Changing a nanobody against an archaeal PqqD family protein

The target is an archaeal PqqD family protein, or possibly one domain of it: MELEKLYKKGNVARAEDGSLLLVNDDKVAYSVNEVVIMIWDVCNGISFKELVNVIASSSGEDTAQLKPALEGLINEMVEAKLIEIR

The starting binder is a 118-residue nanobody: EVQLVESGGGLVQPGGSLRLSCTASGMTFTLSTMGWYRQAPGNQRELAATIFFTDSPRYADSVKGRFTISRDKNTVYLQMNSLKPEDTAVYYCHLEAILGLTRPQSYWGQGTQVTVSS

Here is the predicted structure of the unmutated complex.
């Protein structure tokens, strides 16, 4: 997983009430927070290790604490077909 | 139990300054947004300032240039300068944690009163 590359899939949309959505290629929509979209958008052919480093450098947060949170989120995005591992 | 504890409100004259602080406890907040909302009498609660875990602040137009939000891990600060009577409101600390893809969770403080009056 850490050496494999992450590719964002799907598109951003807005619901009628203004809430943010990520819509996968199967047209399944997920209601998401803006933070989730920021993380998804960075996944453009980078490894998980590179993702952790990019987020850590942007936030000043400790990579040891950040890593489990990002791994959980990325796994959910893979299950939702919003991220593809190649 | 997640708790947000605010401090720093009070009575100040127009043109004065106040610094609000809010400390969150009860969980790790690594993928979160913290901020301040305010509610004046008769109005709905509105965003004053927010800061992402990426240290990207956002401000309501009515406070830009006068308020500065900053964050140190689980503590968020709001420096309020050049205060006006229209800034009078209860200010609420807000934290939104990302628990999963579709699982944001909001937490709110009890509020601290800011009164700007002669």
């Amino acid at each position: 997983m850490e050496l494999e590359k992450l590719y964002k899939k799907g598109n951003v949309a807005r619901a009628e009430d203004g809430s943010l959505l990520l819509v996968n290629d199967d047209k399944v929509a997920y209601s998401v927070n803006e933070v989730v979209i920021m993380i998804w958008d960075v996944c453009n052919g980078i490894s998980f290790k590179e993702l952790v480093n990019v987020i850590a450098s942007s936030s000043g947060e400790d990579t040891a604490q950040l890593k489990p949170a990002l791994e959980g989120l990325i796994n959910e995005m893979v299950e939702a077909k919003l991220i593809e591992i190649r | 139990e997640v708790q947000l504890v605010e401090s720093g409100g009070g009575l100040v004259q127009p043109g004065g300054s106040l610094r609000l602080s809010c400390t969150a406890s009860g969980m790790t907040f690594t993928l979160s947004t913290m901020g301040w909302y305010r509610q004046a009498p008769g109005n709905q609660r509105e965003l004053a300032a927010t800061i992402f875990f990426t240290d990207s602040p956002r401000y309501a137009d009515s406070v830009k240039g006068r308020f500065t939000i900053s964050r140190d891990k689980n503590t968020v600060y709001l420096q309020m300068n050049s205060l006006k009577p229209e800034d009078t409101a209860v200010y609420y600390c807000h934290l939104e944690a990302i628990l999963g893809l579709t699982r944001p969770q909001s937490y709110w403080g009890q509020g601290t009163q800011v009164t700007v009056s002669s």

The site is mostly helical, with a strand and loops alongside. The binder's CDR1 lies against target Ile39, Ala69 and Leu70, and its CDR2 covers target Val35, Met38 and Ile55. CDR3 reaches target Tyr30, Val32, Asn33 and Leu82, while binder Arg58 and Arg103 form salt bridges with target Glu34 and Glu76, respectively. Numbering runs sequentially along each chain, with no antibody scheme.

Every structure and every effect on binding here is computed, and none is measured. Each mutant changes the best binder so far, the incumbent, and is compared with it.

1. Is T30I predicted to raise, lower or preserve binding? Result: It preserves it. Binder Thr30 in CDR1 rests against target Glu61. The greasier isoleucine keeps that contact and reaches target Gln65 and Leu66, while binder Lys73 also meets Glu61. The extra contacts bring no clear gain, and the starting design stays the incumbent.

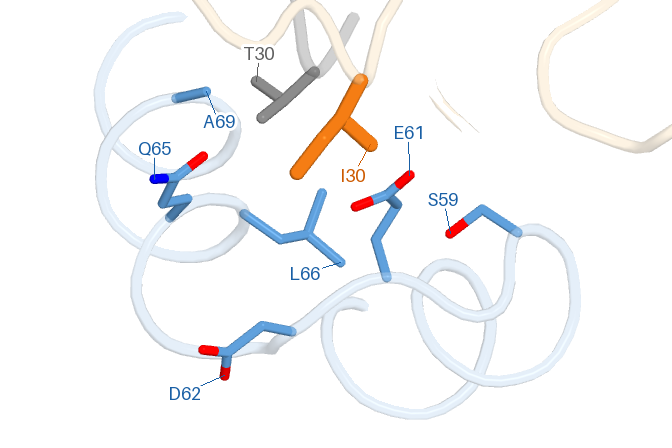
T30I near target Glu61, Gln65 and Leu66, with the old side chain gray, the new one orange and target residues blue. Only one of the repeated predictions is pictured each time, with dashes for its possible hydrogen bonds; the text goes by what most predictions agree on, which may be fewer bonds.

2. Is the binder expected to be worse than the incumbent after R58K/L101K? Result: No, it is predicted to bind about the same. In CDR2, Lys58 keeps the salt bridge to target Glu34. In CDR3, Leu101 packs against target Tyr30, Val32, Glu76 and Leu82, with a backbone hydrogen bond to Glu76; lysine retains only the Glu76 packing. The pose shifts, and new contacts with target Glu61 and Gln65 may offset the losses. Neither change is kept.

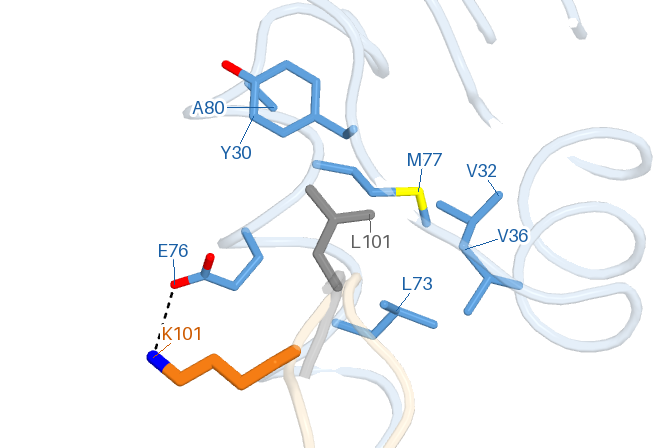
L101K among target Tyr30, Val32, Glu76 and Met77.

3. Judge the F53P/T54S mutant: does predicted binding drop? Result: Yes, it drops. Binder Phe53 in CDR2 spans target Val35 and Ile55, but proline reaches only Val35. Ser54 loses threonine's contact with target Ser58, and binder Phe52 leaves target Met38. Smaller side chains probably cover this surface less well, though either change could be responsible. Both are discarded.

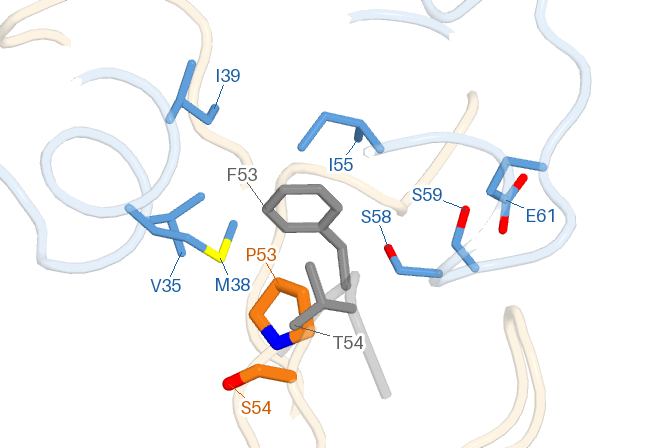
F53P/T54S beside target Val35, Met38, Ile55 and Ser58.

4. Does R58H/L101Y raise, lower or preserve computed binding? Result: It lowers it sharply. The mutant has no reliable pose, so its contacts cannot be read. Histidine, mostly uncharged, is an unlikely substitute in Arg58's salt bridge with target Glu34, and tyrosine may be too bulky for Leu101's place by target Tyr30 and Val32. The two effects cannot be separated, and the incumbent stands.

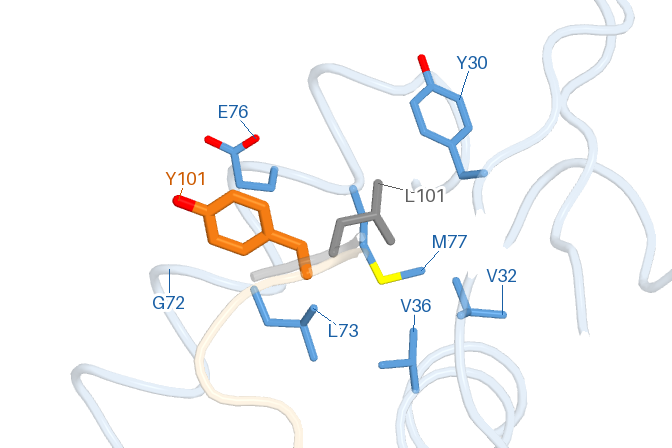
L101Y near target Tyr30, Val32, Leu73 and Glu76.

5. Does F29H/L31D make a worse predicted binder than the incumbent? Result: Yes, a far worse one. In CDR1, Phe29 only grazes target Glu61, whereas Leu31 nestles against target Ile39, Ala69 and Leu70. No convincing pose emerges for the mutant. Burying aspartate's charge in that hydrophobic patch is the likelier problem, although His29 may contribute. Neither change survives.

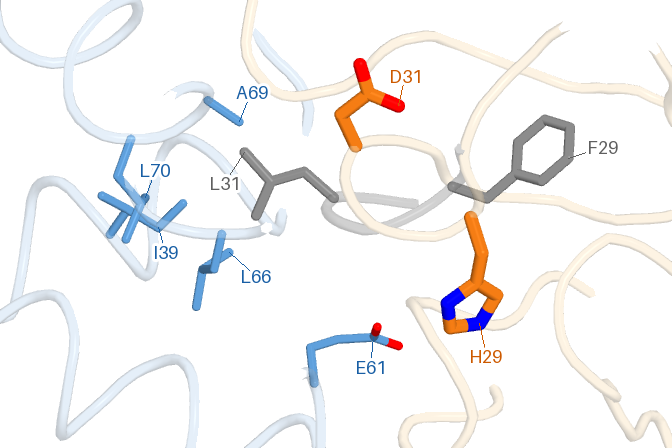
F29H/L31D with target Ile39, Glu61, Ala69 and Leu70.

6. Consider the F29M/F52R mutant: does modelled binding fall? Result: Yes, it falls. Binder Met29 brushes target Glu61 much as phenylalanine does. The visible difference is in CDR2, where Phe52 lies against target Glu34 and Met38, while arginine contacts Val35 instead and forms no salt bridge with Glu34. A charge may suit this largely nonpolar spot poorly, but F52R is not tested alone. The pair is set aside.

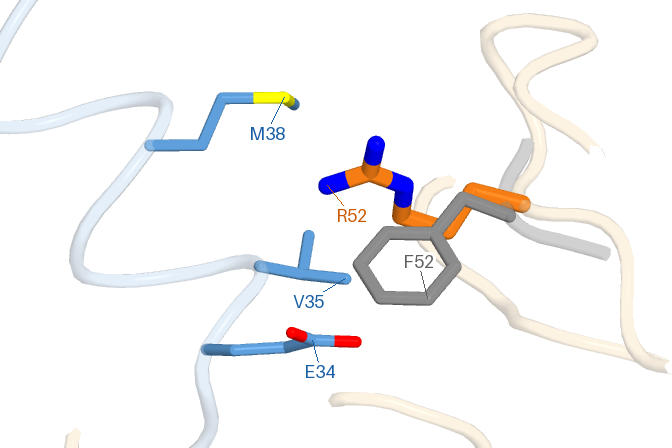
F52R next to target Glu34, Val35 and Met38.

7. Is F53M/I98H expected to strengthen, weaken or preserve binding? Result: It weakens it greatly. In the incumbent, Phe53 covers target Val35 and Ile55, and Ile98 in CDR3 meets target Asn33 and Val35. The mutant cannot be placed with confidence. Trading a flat ring for a flexible chain, and a branched hydrocarbon for a polar ring, may disturb the packing around Val35 from both loops. The incumbent remains.

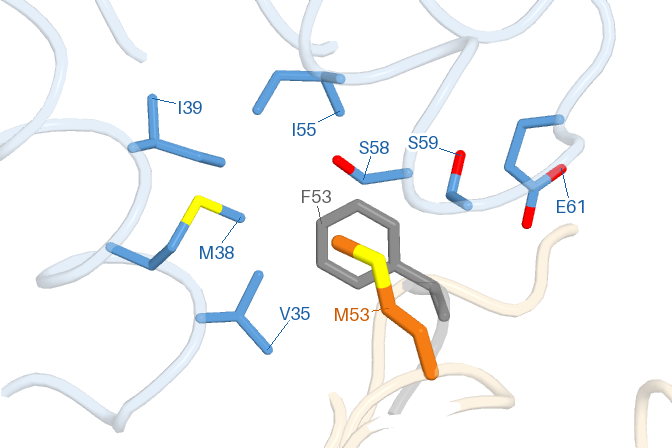
F53M facing target Val35, Met38, Ile39 and Ile55.

8. Is the binder predicted to be worse after T54V? Result: No, it is predicted to bind better. Valine resembles threonine with a methyl in place of the hydroxyl, and its contact with target Ser58 is actually lighter. Elsewhere, binder Phe52 gains target Val35 as Phe53 loses it, and binder Leu101 gains target Met77. The benefit may come from this resettling, since the local contact does not explain it. T54V joins the incumbent.

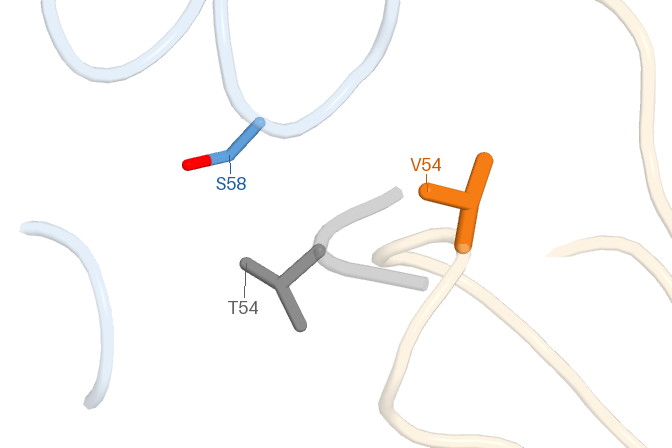
T54V by target Ser58, with the old binder laid onto the new pose.

9. Judge the F52L mutant: does computed binding drop? Result: No, it climbs. Binder Phe52 now contacts target Val35 and Met38. Leucine holds both and adds target Glu34, and neighboring Phe53 regains Val35. A smaller side chain that is still hydrophobic seems to let the two CDR2 residues share this surface more comfortably. F52L is carried forward.

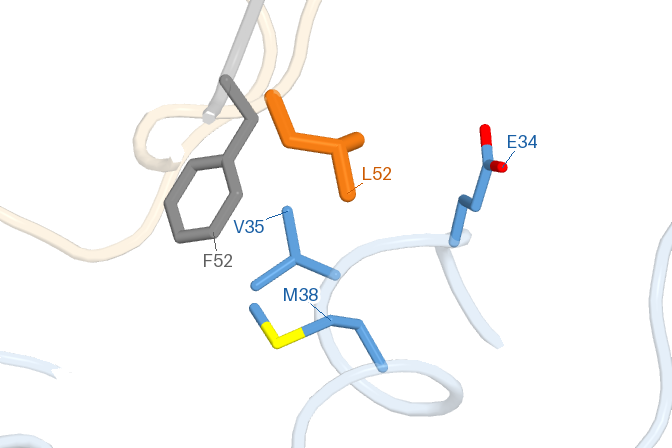
F52L against target Glu34, Val35 and Met38.

10. Does T30I/P104S raise, lower or preserve predicted binding? Result: It raises it. In this incumbent, Thr30 has no consistent contact with the target, and isoleucine reaches target Glu61, Gln65 and Leu66. Position 104 in CDR3 stays off the target as either proline or serine. The new packing is a tempting explanation, but T30I alone made no difference earlier, so the altered CDR2 or a more flexible CDR3 could matter. Both changes are kept.

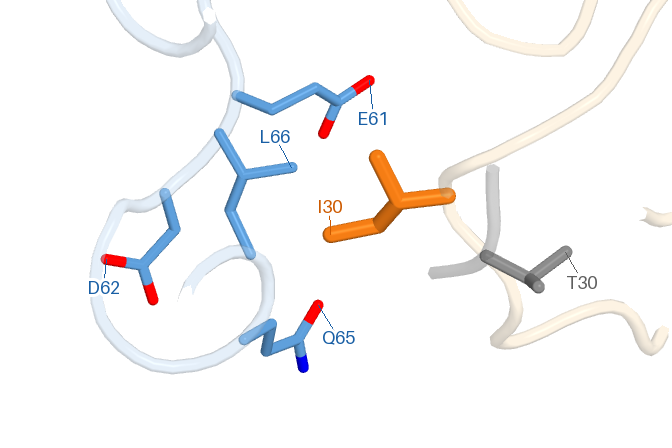
T30I alongside target Glu61, Asp62, Gln65 and Leu66.

11. Is the R58K mutant expected to bind worse than the incumbent? Result: No, about the same. Binder Lys58 preserves the salt bridge with target Glu34 and also packs against that residue. Either positive side chain appears to serve, consistent with the earlier mutant carrying this lysine. The incumbent keeps Arg58.

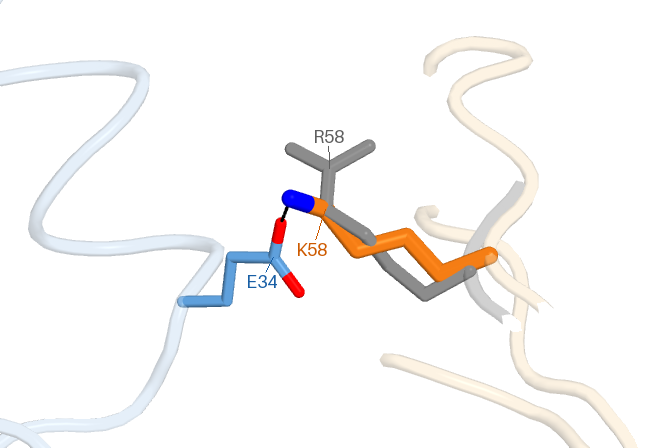
R58K with target Glu34.

12. Take the T33E/I98V mutant: does predicted binding fall? Result: No, it rises. Binder Thr33 in CDR1 only skims target Asn33 and Val35. Glutamate hydrogen-bonds to Asn33, while binder Glu96 loses its own bond to that residue. The new carboxylate also sits near the like charge of target Glu34, normally a cost. Val98 keeps isoleucine's contacts with target Asn33 and Val35 using less bulk. These contacts do not settle which change helps, and both enter the incumbent.

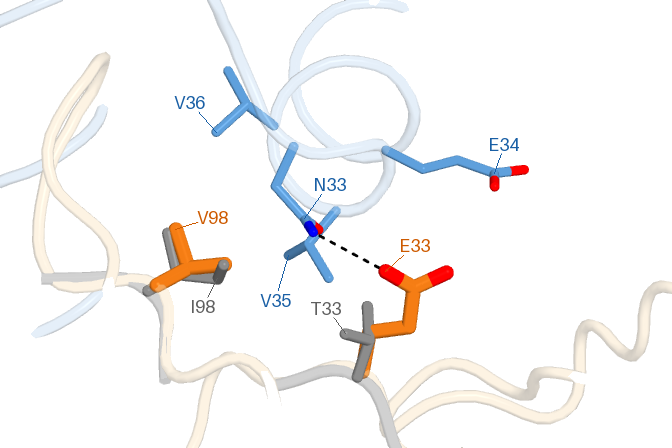
T33E/I98V around target Asn33, Glu34, Val35 and Val36.

13. Does F53K strengthen, weaken or preserve modelled binding? Result: It weakens it severely. Binder Phe53 by now contacts target Val35, Met38, Ile55 and Ser59. Lysine keeps Ser59 and forms a salt bridge with target Glu61, but abandons the hydrophobic residues. Binder Leu52 also loses target Met38, Val54 loses target Ser59, and Glu33 loses its hydrogen bond. The new ion pair apparently cannot repay the loss of a ring that supports its neighbors. Phe53 stays.

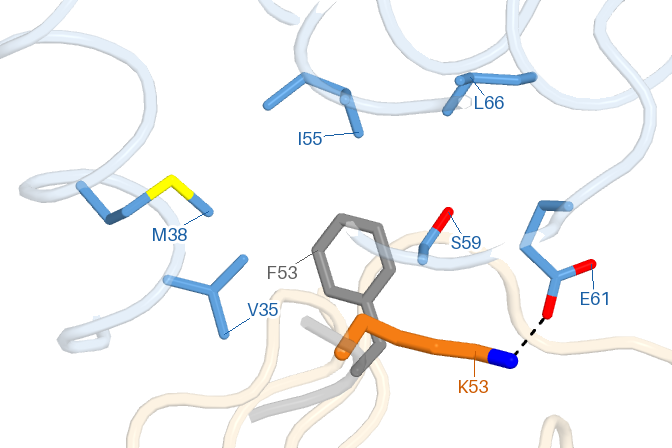
F53K among target Val35, Met38, Ile55, Ser59 and Glu61.

14. Is the binder predicted to be worse than the incumbent after G100L? Result: Yes, it is worse. Gly100 in CDR3 lies lightly against target Val36, Leu73 and Glu76. Leucine packs against Glu76 but gains no hydrophobic partner. The loop may need glycine's small size or backbone freedom here, so the change is dropped.

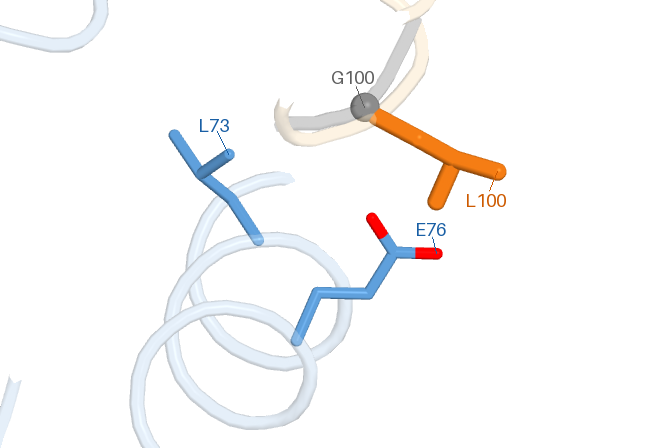
G100L near target Leu73 and Glu76.

15. Judge the S32I mutant: does computed binding drop? Result: Yes, it drops. Binder Ser32 in CDR1 makes only glancing contact with target Val35, and isoleucine does no more. The contacts do not explain the loss; a bulky branched residue might disturb the loop's own shape. Ser32 remains.

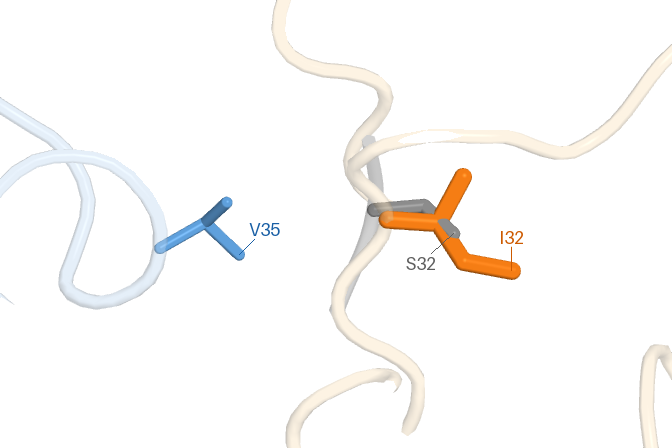
S32I beside target Val35.

16. Is V98M/L101Y predicted to raise, lower or preserve binding? Result: It lowers it steeply. In the incumbent's CDR3, Val98 meets target Asn33 and Val35, and Leu101 fits among target Tyr30, Val32, Glu76, Met77 and Leu82. With both enlarged, no trustworthy pose is found. Both mutants containing Tyr101 fare very badly, which suggests crowding, but each carries a second change. Neither change is adopted.

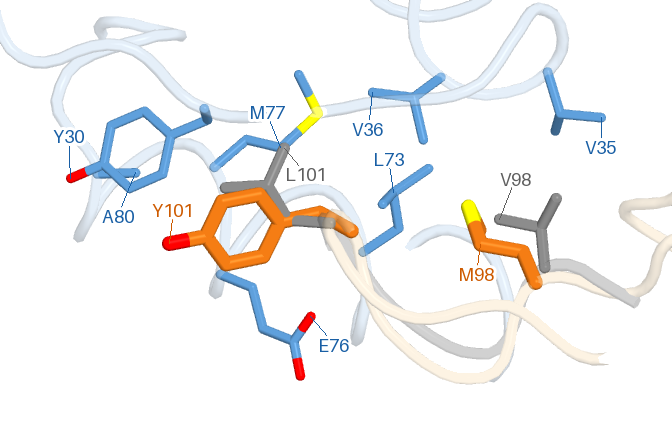
V98M/L101Y with target Tyr30, Val35, Glu76 and Met77.

The best design overall carries T30I/T33E/F52L/T54V/I98V/P104S. It has a confidently modelled interface and is predicted to bind far better than the start: EVQLVESGGGLVQPGGSLRLSCTASGMTFILSEMGWYRQAPGNQRELAATILFVDSPRYADSVKGRFTISRDKNTVYLQMNSLKPEDTAVYYCHLEAVLGLTRSQSYWGQGTQVTVSS

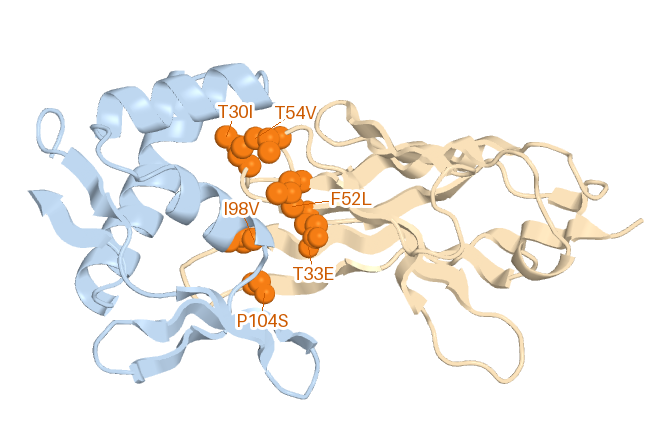
The whole final complex, with the target pale blue, the binder pale orange and side chains that differ from the start as orange spheres.

What does this target want? The predictions favor closely fitted hydrophobic side chains around target Val35 and Met38: leucine at binder position 52, phenylalanine at 53 and valine at 54, each supported by a single-change comparison. The favored design also sets binder Leu31 against target Ile39, Ala69 and Leu70, and Ile30 against target Gln65 and Leu66. In CDR3, it has compact Val98 by target Val35 and Leu101 by target Tyr30, Val32 and Met77, although a shifted pose tolerates lysine at 101.

For polar contacts, the predictions favor arginine or lysine at binder position 58, facing target Glu34. The best design also pairs binder Glu33 with target Asn33, a change seen only alongside I98V, and retains Arg103 opposite target Glu76, a position never varied.

The predictions argue against lysine at binder position 53, even with a salt bridge on offer, and against bulky hydrophobic replacements for Ser32 and Gly100. On the weaker evidence of paired changes, they also disfavor charge at 31 or 52, histidine at 58, histidine or methionine at 98, and tyrosine at 101.